# Mutating a minibinder against a DUF1857 family protein

The target is a DUF1857 family protein from Neisseriaceae.

Target sequence: MQFEHLVAVNQPGNPGLRALTRDELWRGLLRRALSALDFVESLETDVEHEAGEGYSERSWGYGNFEVRVRIEHAAPDTIVVRTHPLPDDEGGRLTITVEEPEAGHLFVRFAYLTPLPEGVVDGVDVAAYLRSAYRDTDVAIIRRIREMVEAGEL

Starting binder: MEEEVFKVVEAIKGWGPYYRLKILLILAQSVHEMIEEGELSEEEEEEAKRVKKALVKIIKEEYEKIRQ

All structures and mutation effects described here were computed, and none was measured in an experiment.

## Mutant 1: L21→G, E33→D, E36→A

The starting binder served as the template, the best design so far. Its L21 rested on target F65, E33 touched target A140 and formed a salt bridge with target R143, and E36 grazed that arginine.

The mutations were predicted to destabilize the complex severely, leaving no reliable binding pose. Glycine removes a hydrophobic contact and tends to loosen helices, making it a plausible but unproven cause.

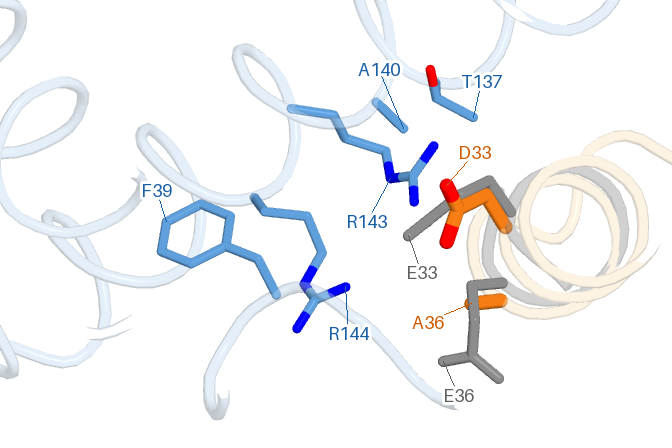
E33→D and E36→A overlaid on the template's pose near target A140 and R143, with old side chains gray, new ones orange and target residues blue. Throughout, dashed lines are the polar contacts of just the one model drawn; the text counts only contacts that most of the models share.

## Mutant 2: P17→K

Binder P17, at the start of helix 2, only brushed target D88.

Lysine was computed to be highly unfavorable, and the binder could no longer be placed with confidence. So faint a contact does not explain this. Proline may instead help shape the turn into the helix.

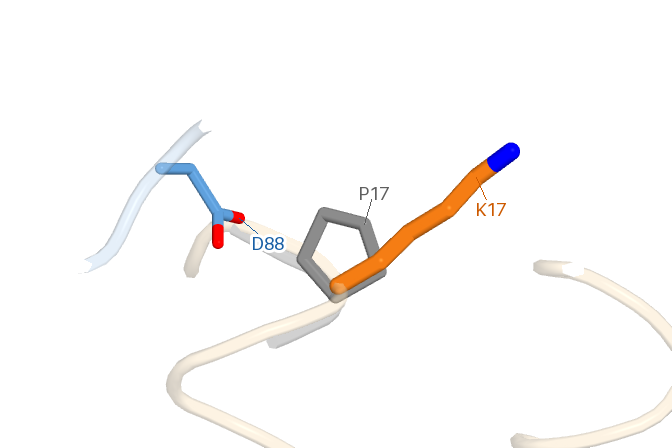
P17→K overlaid on the template's pose beside target D88.

## Mutant 3: K7→A, H32→Y, Y63→Q

Binder K7 lay against target V124, and H32 against target E41. In helix 3, binder Y63 packed on target Y62 and F65 and hydrogen-bonded to the Y62 backbone.

This combination was predicted to strengthen binding greatly and became the template. A7 and Y32 kept the old partners. Q63 gave up the aromatic packing but retained the hydrogen bond, and its backbone added another to target N64. A slimmer polar side chain may fit this edge better, though the gain belongs to the set.

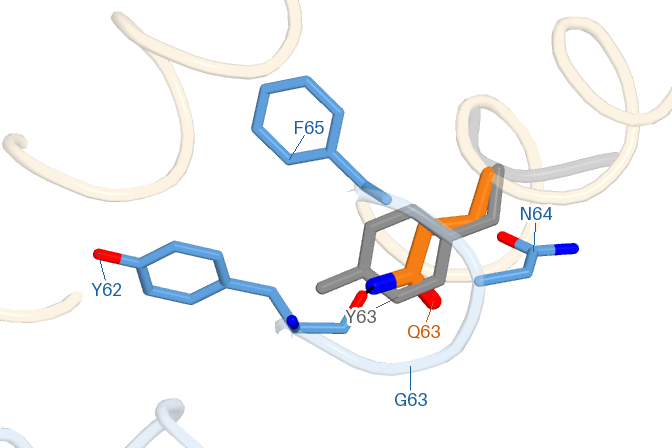
Y63→Q beside target Y62, G63, N64 and F65.

## Mutant 4: E4→L, I26→F, E36→K

In the template, E4 packed on target Y129, I26 sat against target Y134 and T137, and E36 skimmed target R143.

The mutant was predicted to weaken binding and was set aside. L4 stayed on target Y129 and F26 additionally reached target L130 and A133, but binder V5, A7 and I66 lost contacts. The bulky ring may have shifted the binder, and K36 placed a positive charge near target R144, where repulsion is likely.

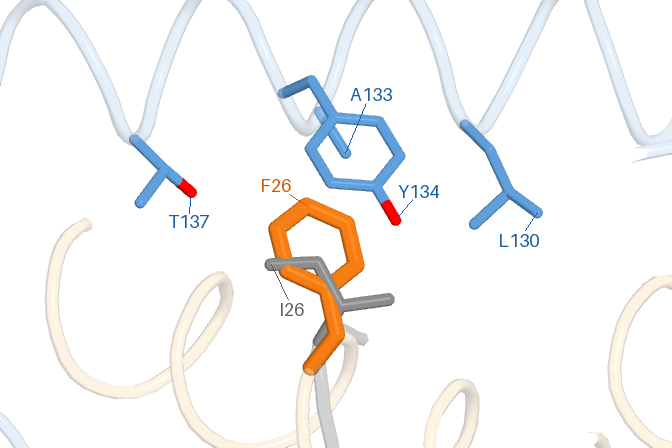
I26→F among target L130, A133, Y134 and T137.

## Mutant 5: E64→D

Binder E64, in helix 3, made only glancing contact with target N64.

Shortening it was computed to be essentially neutral, so the template stayed. D64 remained just as peripheral, while binder A7 slipped off target V124. Side-chain length probably matters little for an acid at this rim.

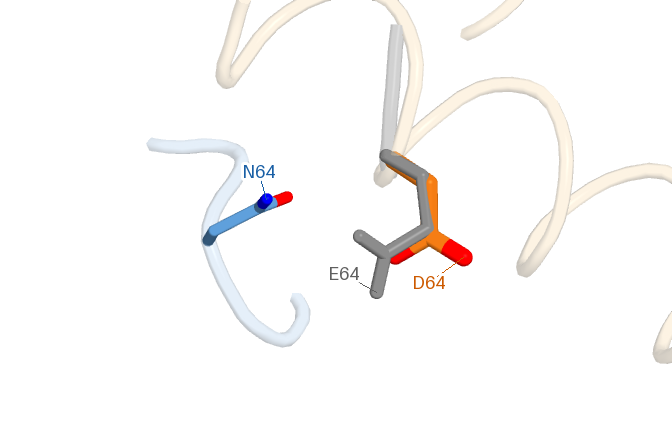
E64→D next to target N64.

## Mutant 6: L25→Q, L27→E, Q63→N

Two leucines in binder helix 2 covered hydrophobic surfaces: L25 on target Y62 and F65, and L27 on target Y129 and L130. Binder Q63 hydrogen-bonded with target Y62 and N64.

A large destabilization of the complex was predicted, with no dependable pose. Putting a charge against a nonpolar patch, as L27→E would, is usually costly, although the other mutations may have contributed.

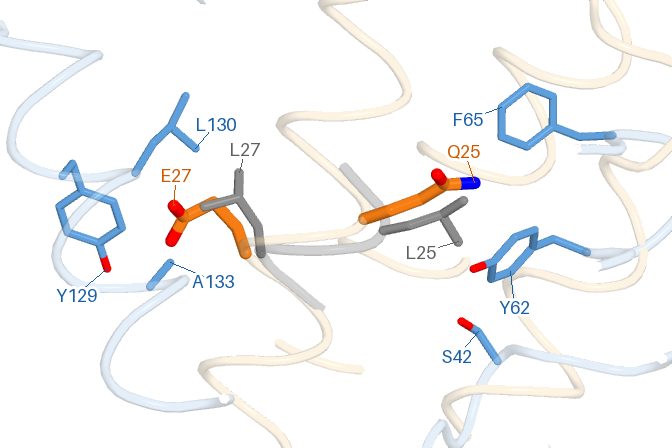
L27→E and L25→Q overlaid on the template's pose near target Y62, F65, Y129 and L130.

## Mutant 7: P17→R, Q29→K, K52→L

Binder Q29 hydrogen-bonded to the backbone of target F39 and E41 and packed on target V40 and T137. Binder K52 formed a salt bridge with target E41, and P17 sat at the fringe of target D88.

These mutations were computed to be very unfavorable, and no convincing complex emerged. Leucine cannot form the salt bridge, and lysine poorly mimics glutamine's amide. Yet replacing P17 alone had already been as damaging, so their share is unknown.

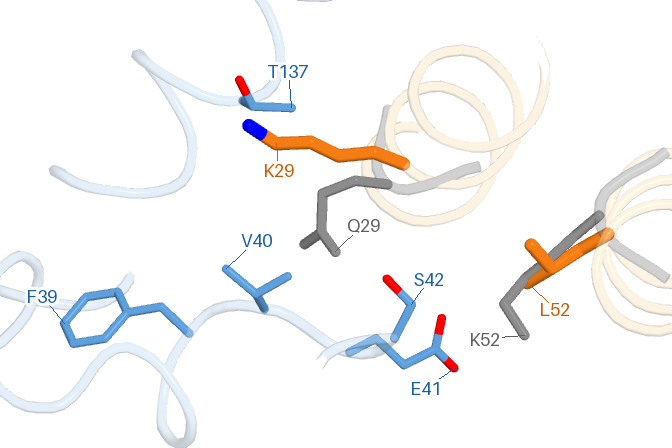
Q29→K and K52→L overlaid on the template's pose near target F39, V40, E41 and T137.

## Mutant 8: Y18→D

Binder Y18 nestled against target F65, L86, P87 and D88, and its backbone hydrogen-bonded to the last of these.

Aspartate was predicted to weaken binding drastically, leaving the pose unresolved. It removes a broad aromatic surface and would bring a negative charge close to target D88 and D89. Both effects probably hurt.

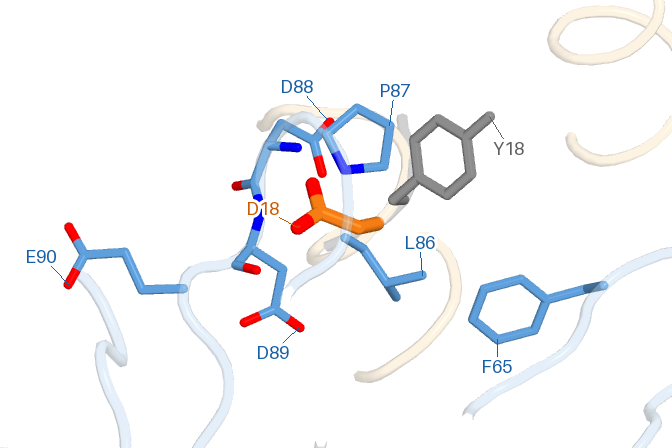
Y18→D overlaid on the template's pose near target F65, L86, P87, D88 and D89.

## Mutant 9: L25→I, S30→T, Q63→Y

Binder L25 leaned on target Y62 and F65, while S30 touched target A133 and hydrogen-bonded to target D136. Binder Q63 made its hydrogen bonds with target Y62 and N64.

The trio was predicted to destabilize the complex sharply, with no trustworthy pose. Threonine's extra methyl might crowd the target helix, and restoring Y63 may have undone part of the earlier gain, but neither was tested alone.

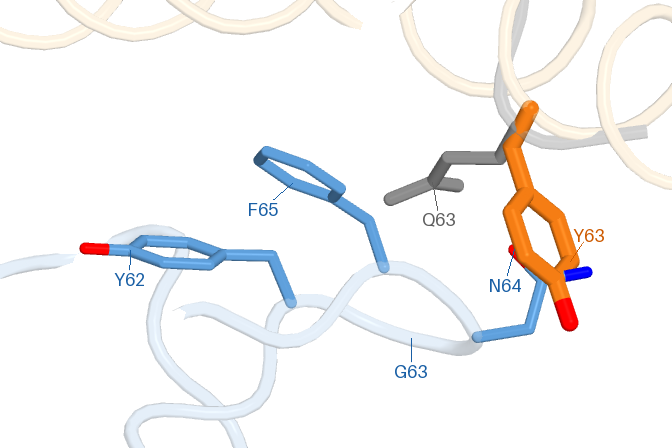
Q63→Y overlaid on the template's pose beside target Y62, N64 and F65.

## Mutant 10: I26→L

Binder I26, midway along helix 2, pressed against target Y134 and T137.

The swap was computed to be favorable, and this mutant became the template. L26 kept its contact with target Y134 and traded T137 for A133. Leucine has the same volume but branches farther from the backbone, which likely suits both this hydrophobic site and the binder's helix.

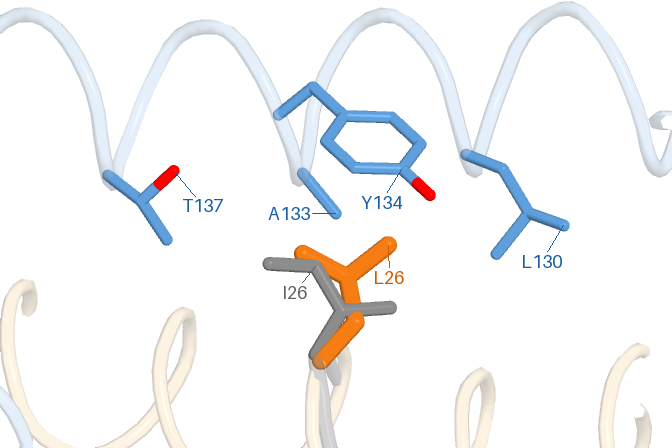
I26→L among target L130, A133, Y134 and T137.

## Mutant 11: Y32→H

Binder Y32 lay on target E41, and this mutation restored the original histidine.

Predicted binding was about the same, and tyrosine was retained. H32 touched the same glutamate, though binder W15 and Y19 lost some contacts around target T114 and L116. Either ring seems adequate, suggesting that mutant 3 owed more to K7→A, Y63→Q or both.

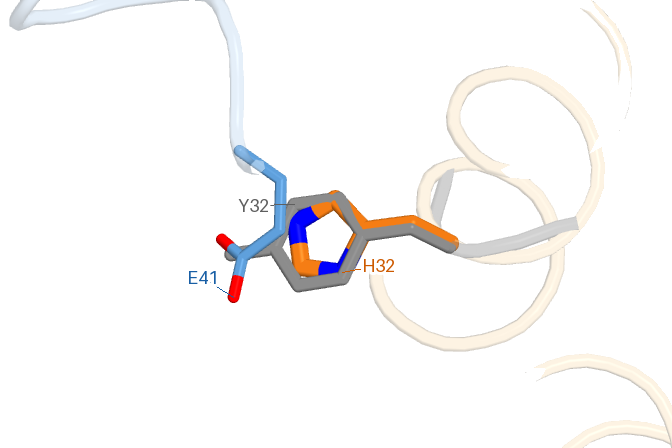
Y32→H against target E41.

## Mutant 12: L25→T, M34→R, E37→A

Binder L25 contacted target Y62 and F65. Farther along helix 2, M34 was barely within reach of target D136, as was E37 of target R143.

Together these were predicted to stabilize the complex, and all three entered the template. T25 kept only target Y62, R34 settled against target D136, and A37 remained marginal. Helix 1 also adjusted its contacts around target V121, V124 and V126. A positive charge beside the aspartate may have helped, although no salt bridge was modelled and no mutation was isolated.

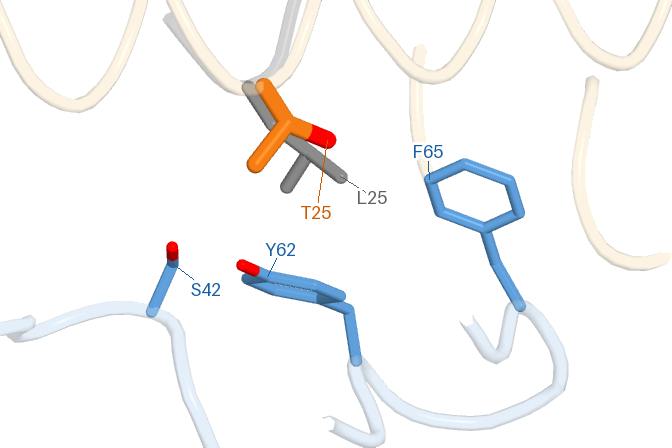
L25→T near target S42, Y62 and F65.

## Mutant 13: K22→A, I23→A, E33→K

The template had salt bridges from K22 to target D89 and from E33 to target R143. Binder I23 packed on target L130.

The predicted result was much weaker binding, and the mutant was dropped. A22 made no lasting target contact, while A23 still touched target L130. K33 stayed on target A140 and hydrogen-bonded to the backbone of target F39. Losing both salt bridges while trimming a hydrophobic side chain probably added up.

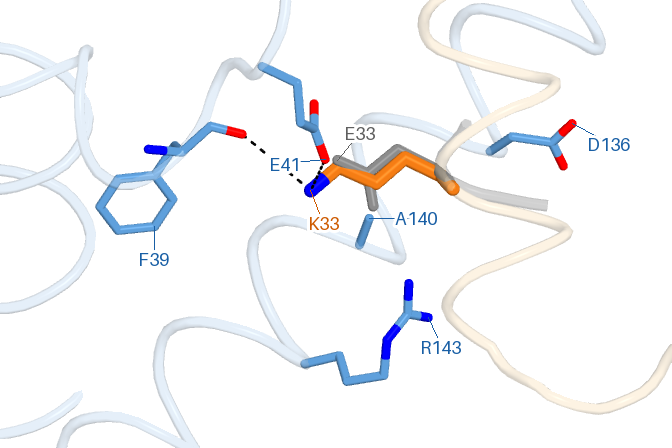
E33→K near target F39, A140 and R143.

## Mutant 14: E4→L, L26→V, R34→E

Binder E4 touched target V124 and Y129, L26 touched target A133 and Y134, and R34 rested on target D136.

This set was computed to be strongly unfavorable. L4 kept only target Y129, V26 kept only target Y134, and E34 put a negative charge next to target D136. Valine may be too short for its site, and the charge reversal likely introduced repulsion.

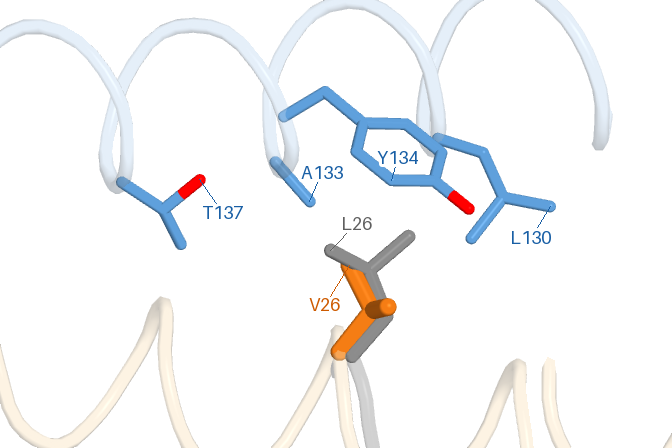
L26→V among target L130, A133, Y134 and T137.

## Mutant 15: A11→V, G16→H, Y18→P

Binder A11 contacted target V126, and the loop residue G16 grazed target D88. Binder Y18 was still lodged against target F65 and L86 through D88.

The complex was predicted to be greatly destabilized, and its arrangement became uncertain. Proline has neither tyrosine's ring nor a backbone NH for hydrogen bonding, so the result fits the earlier loss of Y18. Replacing glycine may also have strained the loop.

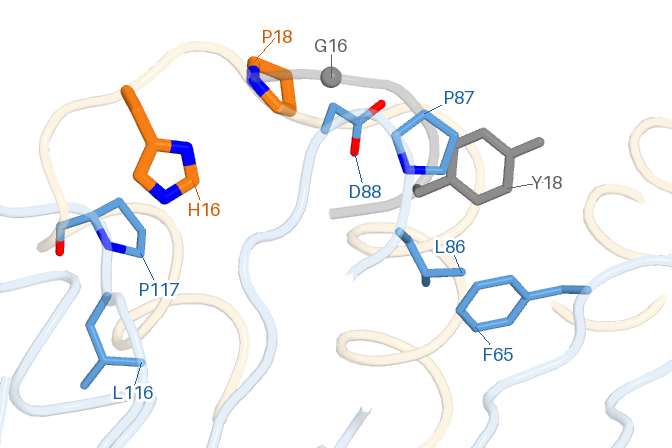
Y18→P and G16→H overlaid on the template's pose near target F65, L86, P87 and D88.

## Mutant 16: A11→M

Binder A11, in helix 1, offered just a methyl group to target V126.

Methionine left predicted binding essentially unchanged and was not adopted. It extended to target P117, G119 and V121 while keeping V126. The added contacts do not account for the flat result, though ordering a flexible side chain against a loop could offset their benefit.

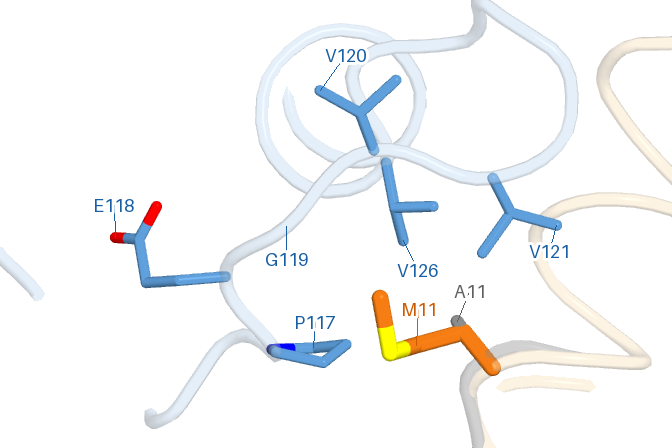
A11→M near target P117, G119, V121 and V126.

## Mutant 17: E3→D, W15→A, E33→D

Binder E3 brushed target V124, and W15 covered target P115, L116 and P117. Binder E33 packed on target A140 and held R143 through a salt bridge and a backbone hydrogen bond.

The combination was computed to be roughly neutral, leaving the template in place. D3 stayed peripheral, A15 had no stable target contact, and D33 lost the salt bridge but kept its other interactions. Unless opposing effects cancelled, both the tryptophan and that bridge were dispensable. This also points toward L21→G as the problem in mutant 1.

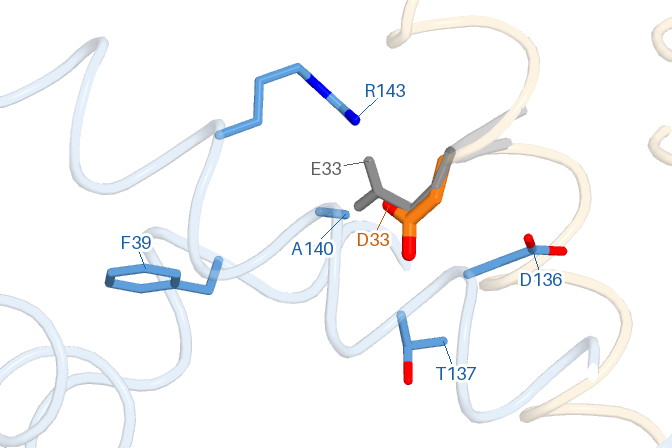
E33→D near target D136, A140 and R143.

## Mutant 18: P17→T, E36→Q, Q63→Y

Binder P17 and E36 lay at the margins of target D88 and R143, respectively. Binder Q63 hydrogen-bonded to the backbone of target Y62 and touched target F65.

Binding was predicted to weaken, so none was kept. T17 gained a backbone hydrogen bond to target D88, and Q36 remained marginal. Y63 packed on target N64 in place of glutamine's interactions, and binder Y18 came off target F65. Disturbed packing around that phenylalanine is a plausible cause, as is losing the proline.

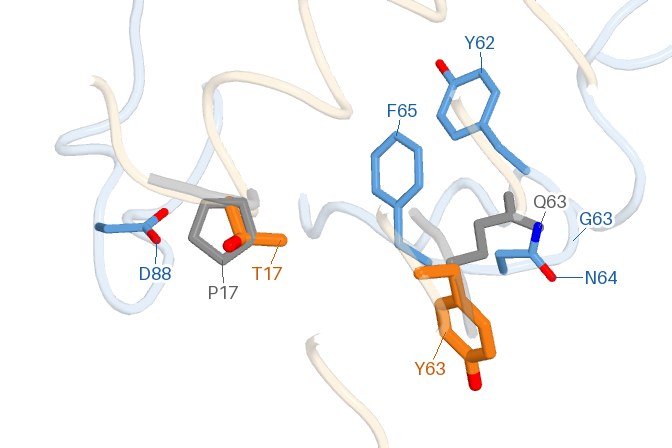
Q63→Y and P17→T near target Y62, N64, F65 and D88.

## Mutant 19: E4→D, E33→M, R67→K

Binder E4 packed on target V124 and Y129, E33 engaged target A140 and R143, and R67 rested on target N64.

The mutations were computed to be highly unfavorable. D4 lost target V124, M33 lost the salt bridge, and K67 stayed on target N64. Binder V8 also left target V126 and L130. Since D33 had managed without the bridge, its loss alone is an unlikely explanation. Removing the negative charge or reseating helix 1 may have mattered more.

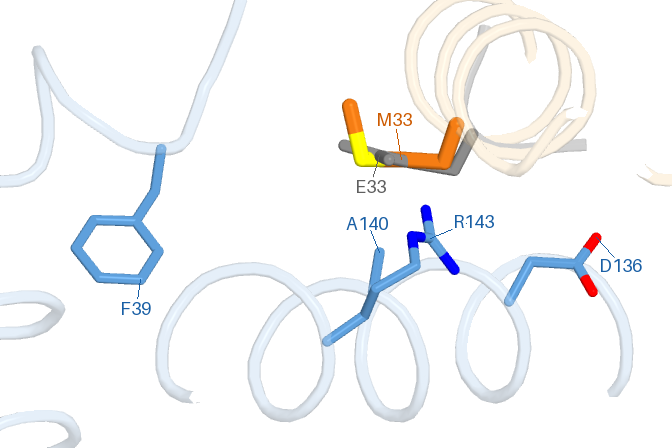
E33→M near target F39, D136, A140 and R143.

## What the target wants from a binder

The best design was mutant 12, predicted to bind far more strongly than the starting binder and with a confidently modelled interface. It carried K7→A, L25→T, I26→L, H32→Y, M34→R, E37→A and Y63→Q.

Final binder: MEEEVFAVVEAIKGWGPYYRLKILTLLAQSVYERIEAGELSEEEEEEAKRVKKALVKIIKEEQEKIRQ

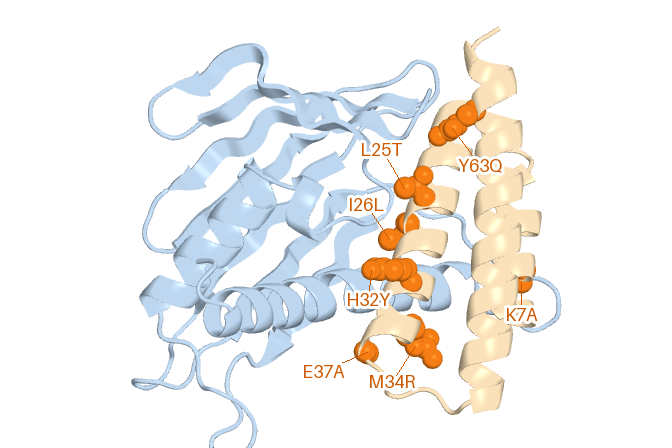
The final complex, with the target pale blue, the binder pale orange and side chains that differ from the start as orange spheres.

The predictions favored an interface built on binder helix 2. The single mutations supported proline at 17, an aromatic Y18 against target F65 and L86 through D88, and leucine over isoleucine at 26, facing target A133 and Y134.

Evidence from combined mutations was less direct. It favored hydrophobic binder residues at 21, 23 and 27, against target F65, L130 and Y129, with a small residue at 7 and glutamine at 63 for the backbone of target Y62. It also favored complementary charges: binder K22 near target D89, R34 near D136, K52 near E41 and an acid at 33 near R143. Binder Q29 and S30 supplied hydrogen bonds throughout the successive templates.

Binder positions 11, 32 and 64 tolerated the alternatives tried alone, and extra contacts did not guarantee a predicted gain. The predictions argued against replacing P17 or Y18 and, more tentatively, against burying a charge on the hydrophobic face or placing like charges beside target D136 and R144.